A minibinder against a bacterial acyl-CoA thioesterase

The starting design was a 64-residue minibinder that lay along an exposed strand of an acyl-CoA thioesterase from Pseudomonadota. Every structure and binding outcome described here was computed rather than measured.

Target sequence, possibly one domain of the enzyme: MAFSVNQKVLFRHCDPAGIVFYPRYYEMMNDCVEEFFDKTLGFPFNELHEVGGVPTAKIETKFCAPSRQGDLLEIVLRCLRLGNSSLSIRITARCGEELRFQSDSTLVFTDRSGRPQSWHAKVAQLLAKCVKEDC

Starting binder: NDYWTIRIEFHPADDDDDDDDDDTDFKYAIITIEHHTGDKVKKKRYVVPLKNGYNITFVLYSIN

The binder's first strand paired with the target's, the backbones of binder Trp4, Ile6, Ile8 and Phe10 hydrogen-bonding to target Phe63, Thr61, Ile59 and Ala57, respectively. The intervening side chains met the target's charged Lys58, Glu60 and Lys62. Leu60 and Tyr61 of the binder's helix rested on the target from Phe21 to Arg24, while a binder loop reached target Gly114 and Arg115 through Thr24.

1. The combined p.Thr5Tyr, p.Ile6Asn and p.Ile8Asp swaps severely compromised predicted affinity. Binder Thr5 had touched target Lys62, Ile6 had lain against target Tyr22 and Phe63, and Ile8 against target Ile59. The variant could not be placed reliably. Polar groups probably suited this hydrophobic patch poorly, since covering them costs hydration, though no single swap could be blamed.

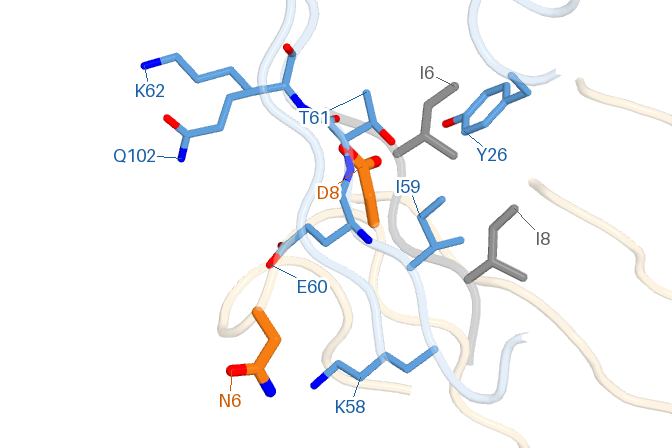
Binder p.Ile6Asn and p.Ile8Asp are laid onto the earlier pose near target Ile59 and Thr61, with old side chains gray, new ones orange and target residues blue. Throughout, dashed lines are the polar contacts of just the one model drawn; the text follows the consensus of the predictions, so the two can differ.

2. If p.Ile56Val were tested, it would be expected to come out behind the running best, still the starting design. Ile56, in the binder's helix, had made no steady contact with the target, yet removing one carbon left the binding arrangement uncertain. The contacts did not explain the loss.

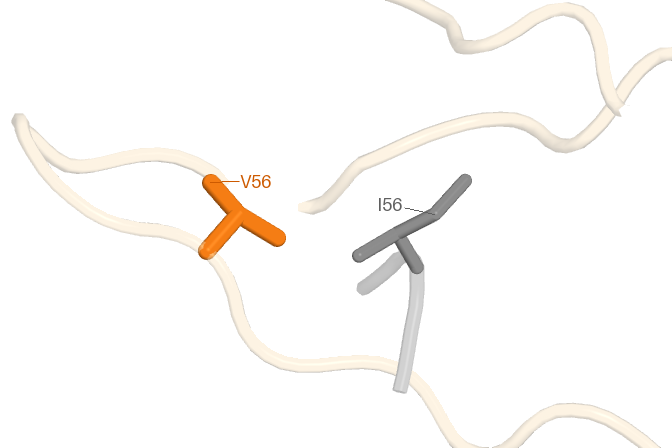
Binder p.Ile56Val is laid onto the earlier pose, with no target residue near enough to draw.

3. The binder bearing p.Ile6Gly, p.Arg7Trp and p.Glu9Asp was predicted to stick far worse than the running best. Binder Ile6 had covered target Tyr22 and Phe63, Arg7 had formed a salt bridge with target Glu60, and Glu9 had leaned on target Lys58. No dependable complex emerged. Glycine offers no side chain and favors strands poorly, a plausible contribution that could not be separated from the others.

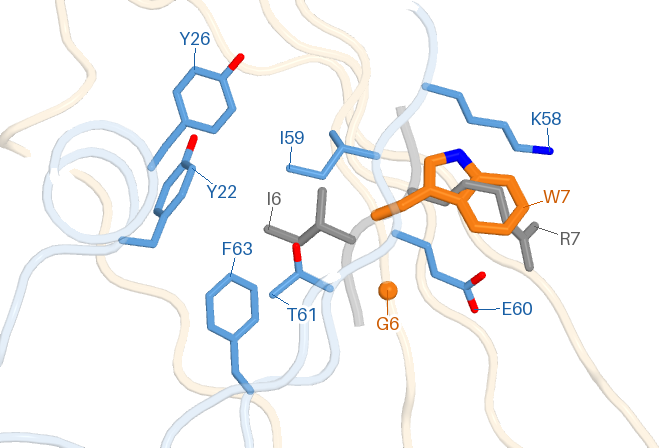
Binder p.Ile6Gly and p.Arg7Trp appear with target Tyr22, Lys58, Glu60 and Phe63.

4. The outcome of p.Trp4Met, p.Ile6Val and p.Ile8Val for predicted engagement of the target was a large improvement, and this design became the running best. All three positions kept their backbone hydrogen bonds and packing partners, and binder Met4 reached target Tyr22 as well as Phe63. In the binder's helix, Ile56, Thr57 and Leu60 gained contacts with target Tyr26, Glu27 and Pro23, respectively. Binder Arg7 and Glu9 stopped packing against target Lys58, and the backbone of binder Leu60 lost its hydrogen bond to target Tyr22. Smaller hydrophobic side chains on the strand may have let the helix settle closer, but the credit belonged to the swaps together.

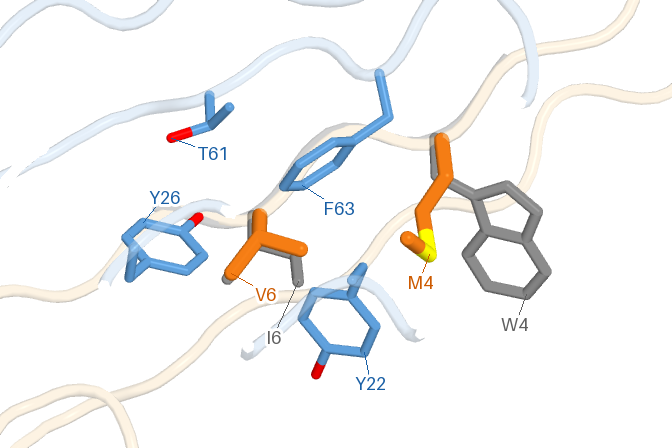
Binder p.Ile6Val and p.Trp4Met appear with target Tyr22, Tyr26, Thr61 and Phe63.

5. Given p.Leu60Ala, the binder was expected to bind far worse than the running best. Its Leu60 had nestled among Tyr22, Pro23 and Tyr26 of the target's helix, whereas the alanine variant found no convincing position. A lone methyl group was presumably too short to fill the space between those rings.

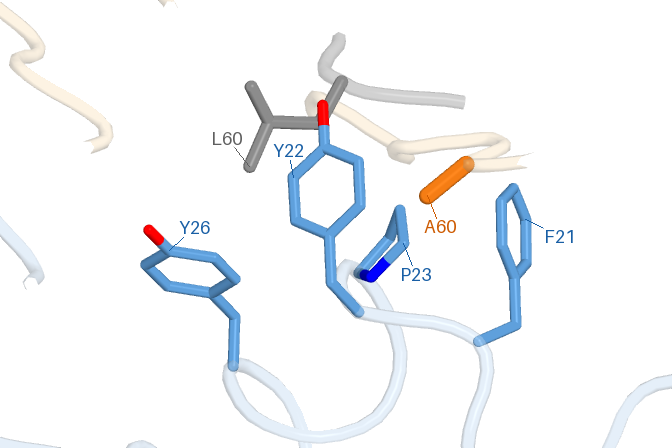
Binder p.Leu60Ala is laid onto the earlier pose beside target Phe21, Tyr22, Pro23 and Tyr26.

6. Taken alone, p.Met4Tyr was predicted to make binding much less tight than in the running best. Binder Met4 had fitted against target Tyr22 and Phe63; with tyrosine, the docking became unreliable. A flexible chain may have suited this aromatic corner better than a rigid ring, although tryptophan had been accommodated in the starting design.

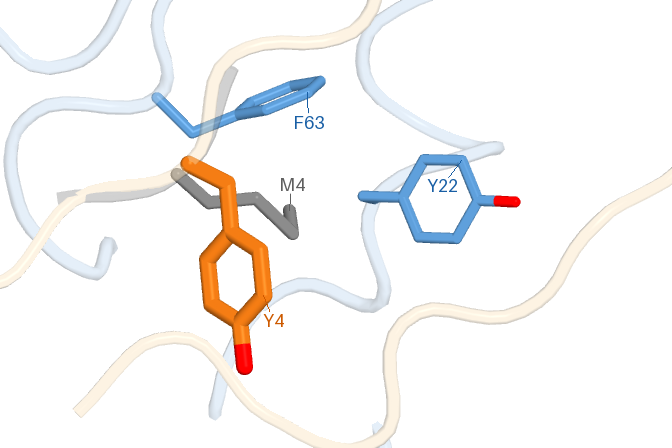
Binder p.Met4Tyr appears beside target Tyr22 and Phe63.

7. Together, p.Val6Lys, p.Phe10Tyr and p.Thr24Val sharply reduced computed affinity relative to the running best. Binder Val6 had contacted target Tyr22 and Phe63, Phe10 had paired with target Ala57, and Thr24 had hydrogen-bonded to the backbone of target Gly114. The new contacts could not be established. A charge among aromatic rings, an added hydroxyl on the strand and a lost hydroxyl in the loop were all possible causes.

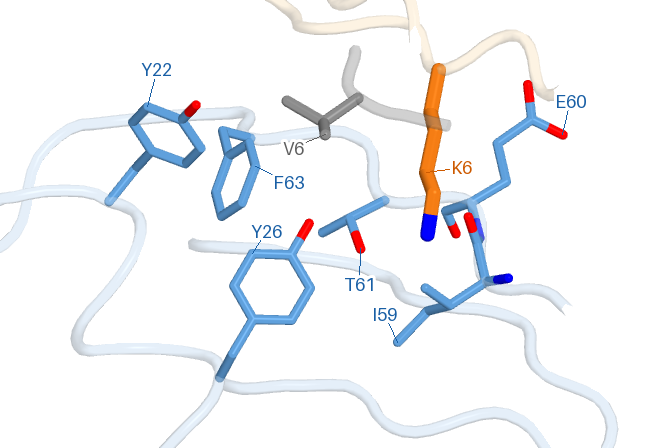
Binder p.Val6Lys is laid onto the earlier pose near target Tyr22, Tyr26, Thr61 and Phe63.

8. If p.Arg7Asn were tested, it would be expected to finish about level with the running best. Binder Asn7 rested against target Glu60, as arginine had. The original salt bridge was already absent from the running best, which may explain why the positive charge was dispensable. The swap was not carried forward.

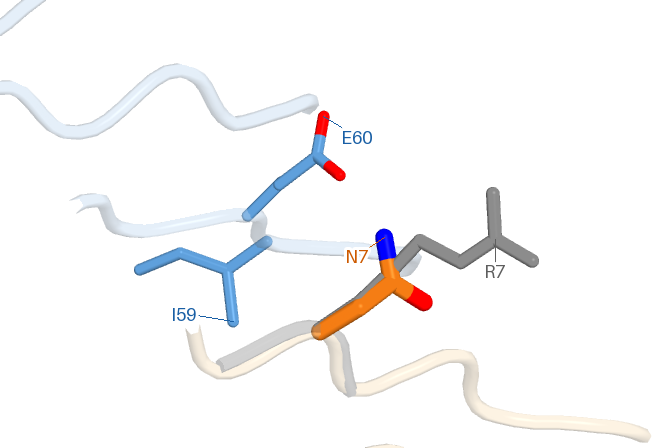
Binder p.Arg7Asn appears with target Ile59 and Glu60.

9. The binder bearing p.Phe10Ser, p.Phe26Tyr and p.Ile56Gln was modelled as sticking worse than the running best. Binder Ser10 stayed paired with target Ala57, but binder Tyr26 only grazed that residue, where phenylalanine had packed against it. Binder Gln56 left target Tyr26 for target Thr56 and Ile59, hydrogen-bonding to the threonine's backbone. Binder Thr57 gained a hydrogen bond to target Asn30, while binder Thr24 lost its bond to target Gly114, and binder Leu60 and Tyr61 parted from target Pro23 and Phe21, respectively. The new polar contacts apparently did not repay the lost packing.

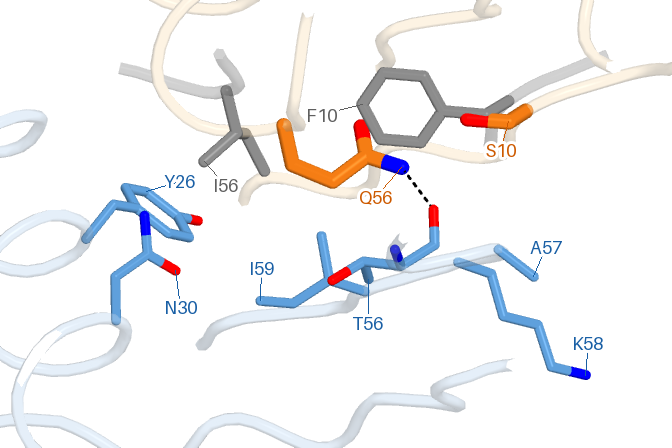
Binder p.Ile56Gln and p.Phe10Ser appear with target Tyr26, Thr56, Ala57 and Ile59.

10. The outcome of p.Phe10Tyr for predicted engagement was a large loss against the running best. Binder Tyr10 preserved both the backbone hydrogen bond and the packing with target Ala57, and also touched target Thr56. These contacts did not account for the result; a poorly hydrated hydroxyl was one possibility.

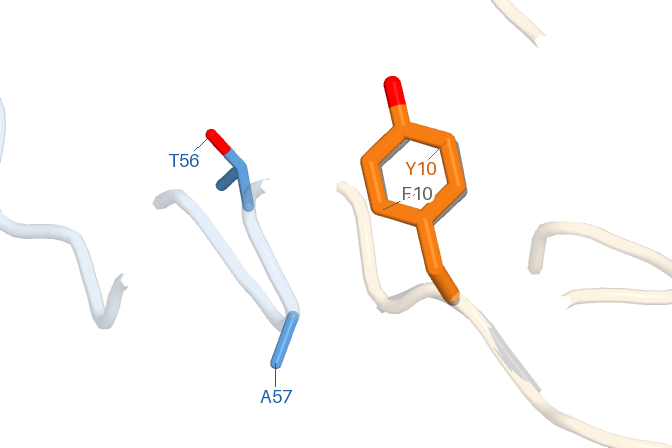
Binder p.Phe10Tyr appears beside target Thr56 and Ala57.

11. Given p.Val6Ile, the binder was predicted to bind far worse than the running best. Its Val6 had sat against target Tyr22 and Phe63 while pairing with target Thr61, and restoring isoleucine left no trustworthy complex. This reversal isolated one swap from design 4 and showed that valine mattered in this setting. Because isoleucine had docked in the starting design, the cost of its extra carbon probably depended on its neighbors.

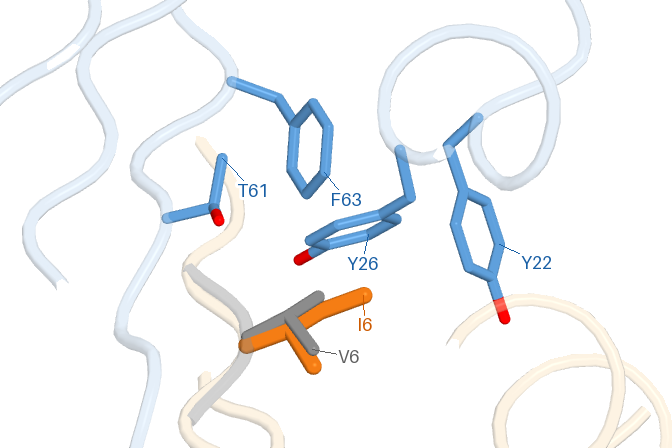
Binder p.Val6Ile appears with target Tyr22, Tyr26, Thr61 and Phe63.

12. Taken as a set, p.Tyr3Asn, p.Thr5Gln and p.Asp25Lys gave a variant expected to bind much less tightly than the running best. Binder Tyr3 and Thr5 had both leaned on target Lys62, while Asp25 had merely brushed target Gly114. The variant's placement was unresolved. Replacing two good strand formers may have loosened the pairing, and lysine may have disturbed the binder's acidic loop.

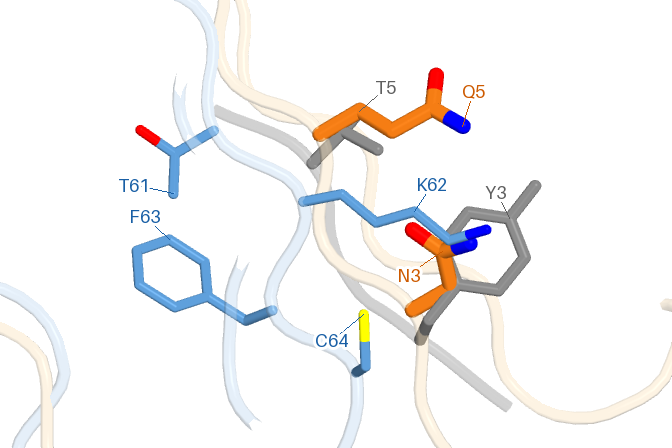
Binder p.Tyr3Asn and p.Thr5Gln are laid onto the earlier pose along target Thr61, Lys62, Phe63 and Cys64.

13. The p.Glu9Ser, p.His35Tyr and p.Thr57Val swaps boosted predicted affinity, giving a new running best. Binder Ser9, like the glutamate before it, only skimmed target Ala57 and Lys58, and position 35, in the binder's second strand, made no lasting target contact in either form. Binder Val57 kept threonine's contact with target Glu27 and added target Tyr26. Exchanging a hydroxyl for a methyl beside that ring was a plausible source of the gain, but was not tested alone.

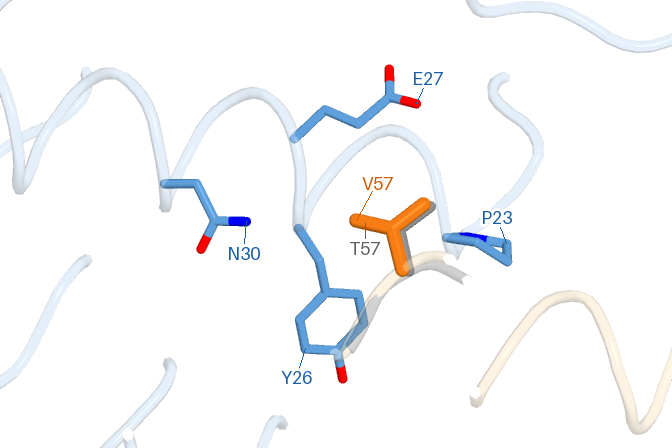
Binder p.Thr57Val appears with target Pro23, Tyr26, Glu27 and Asn30.

14. If p.Val6Ser, p.Ser9Trp and p.Phe10Val were tested together, they would be expected to fall far behind the running best. Binder Val6 and Phe10 had paired with target Thr61 and Ala57, while Ser9 had been peripheral. No credible arrangement was found for the variant. Serine probably covered target Tyr22 and Phe63 less well than valine, though the other swaps could also have contributed.

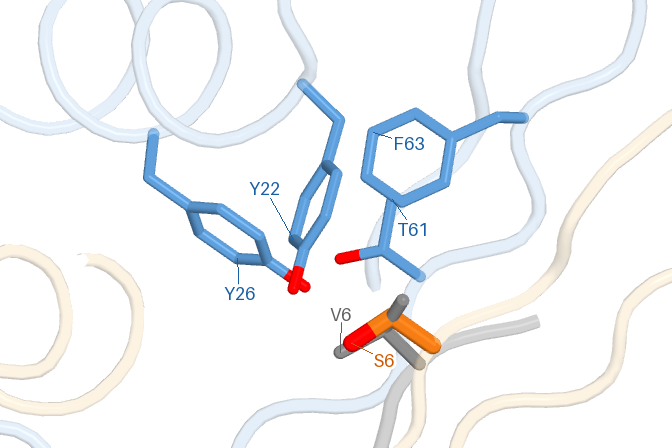
Binder p.Val6Ser appears with target Tyr22, Tyr26, Thr61 and Phe63.

15. The binder bearing p.Phe58Asp was predicted to stick better than the running best, and replaced it. Neither residue at this position in the binder's helix held a steady contact with the target, so the interface offered no direct explanation. Trading a hydrophobic ring for a carboxylate may have benefited the binder's own fold or surface.

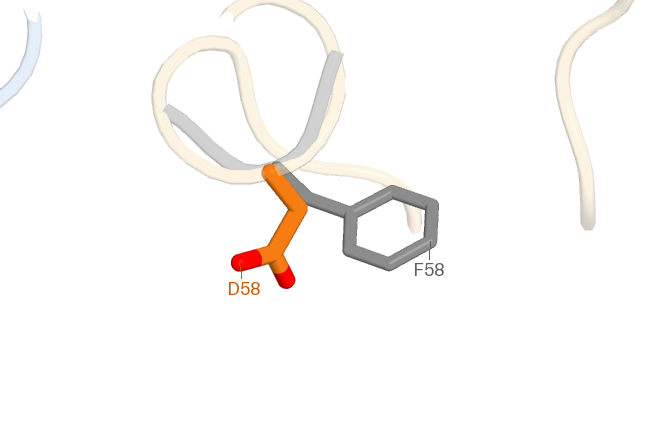
Binder p.Phe58Asp appears with no target residue close enough to draw.

16. The outcome of p.Leu60Pro for computed engagement was a large loss against the running best. Binder Leu60 had spanned target Tyr22, Pro23 and Tyr26, and the proline variant could not be docked with confidence. As with alanine, the missing leucine side chain was a likely cause. Proline, lacking an amide hydrogen, may also have distorted the helix.

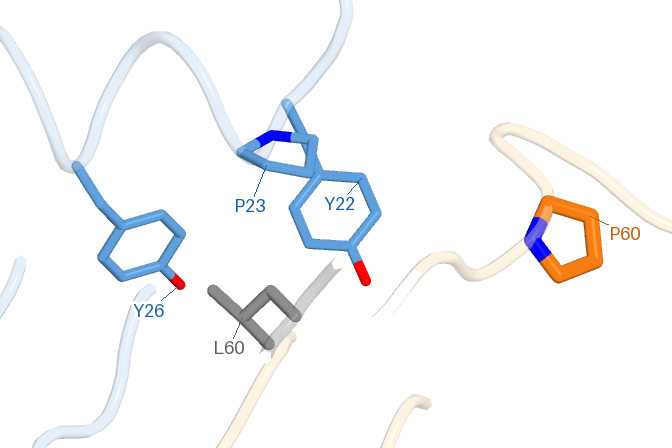
Binder p.Leu60Pro is laid onto the earlier pose beside target Tyr22, Pro23 and Tyr26.

17. Given p.His11Lys, the binder was expected to bind about as well as the running best. Neither side chain at this position in its first strand engaged the target consistently. Binder Asn64 gained packing against target Tyr22 without evident benefit, and histidine was retained.

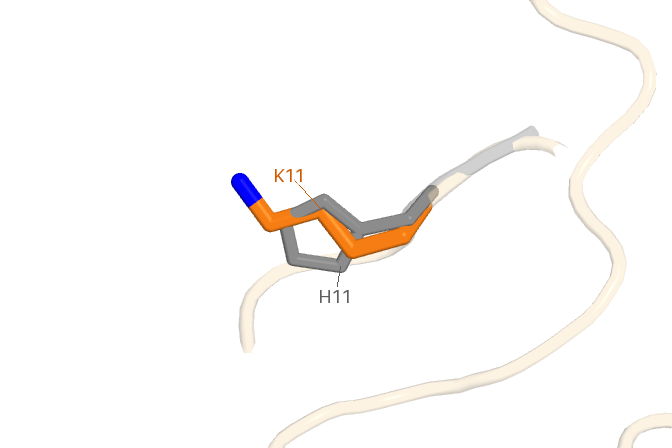
Binder p.His11Lys appears with no target residue within drawing distance.

18. Taken together, p.Val6Leu, p.Asp23Tyr and p.Val57Met gave a variant predicted to bind less tightly than the running best. Binder Leu6 kept target Tyr22 and Thr61 but lost target Phe63. Binder Tyr23 exchanged aspartate's salt bridge with target Arg115 for packing against target Ala57 and Val108, and binder Met57 added target Pro23. Other contacts appeared, including a hydrogen bond from binder Tyr61 to target Glu27. However, target Ala57 lost its backbone bond with binder Phe10 and its packing with binder Phe26, and binder Ile56 left target Tyr26. The larger side chains may have shifted the binder enough to fray the strand pairing.

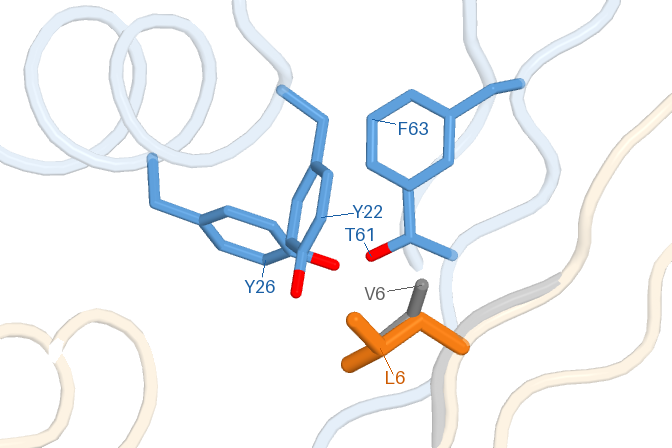
Binder p.Val6Leu appears with target Tyr22, Tyr26, Thr61 and Phe63.

19. The p.Asp20Asn swap left predicted affinity about level with the running best and was not kept. Neither residue at this binder loop position made a persistent target contact, so its charge appeared to matter little.

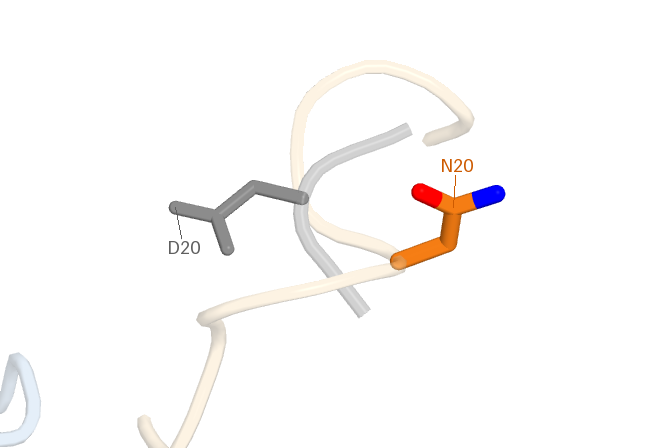
Binder p.Asp20Asn is shown with the old binder laid onto the new pose and no target residue near enough to draw.

The best design overall was design 15, which carried p.Trp4Met, p.Ile6Val, p.Ile8Val, p.Glu9Ser, p.His35Tyr, p.Thr57Val and p.Phe58Asp. Its interface was modelled with confidence, and its predicted binding was far better than that of the start.

Final binder: NDYMTVRVSFHPADDDDDDDDDDTDFKYAIITIEYHTGDKVKKKRYVVPLKNGYNIVDVLYSIN

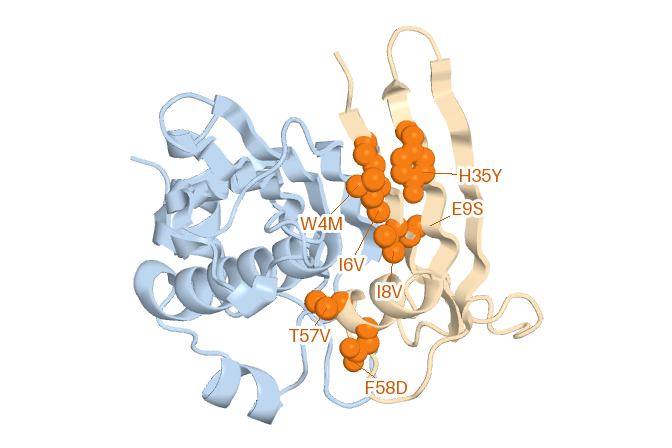
The whole final complex is shown with the target pale blue, the binder pale orange and side chains that differ from the start as orange spheres.

The predictions favored a binder strand paired through positions 4, 6, 8 and 10 with the target's strand from Phe63 to Ala57. They preferred modest hydrophobic side chains, with binder Met4 and Val6 against target Tyr22 and Phe63, and binder Val8 against target Ile59, followed by phenylalanine at position 10. Tyrosine at binder position 4 or 10 and isoleucine at 6 were each strongly disfavored, and every combination placing glycine or a polar residue at 6 fared badly.

The favored binder helix presented Ile56, Val57 and especially Leu60 to the surface around target Tyr26, while binder Tyr61 lay on target Phe21 and Pro23 and hydrogen-bonded to target Arg24. Alanine and proline were poor substitutes for that leucine. The binder's loop supplied polar contacts, Asp23 with target Arg115 and Thr24 with target Gly114, though neither was varied alone. Binder positions 7, 11 and 20 tolerated the polar swaps tried, and position 58 preferred aspartate to phenylalanine. Overall, the predictions favored keeping the strand paired and the hydrophobic side chains closely fitted over gaining new contacts at their expense.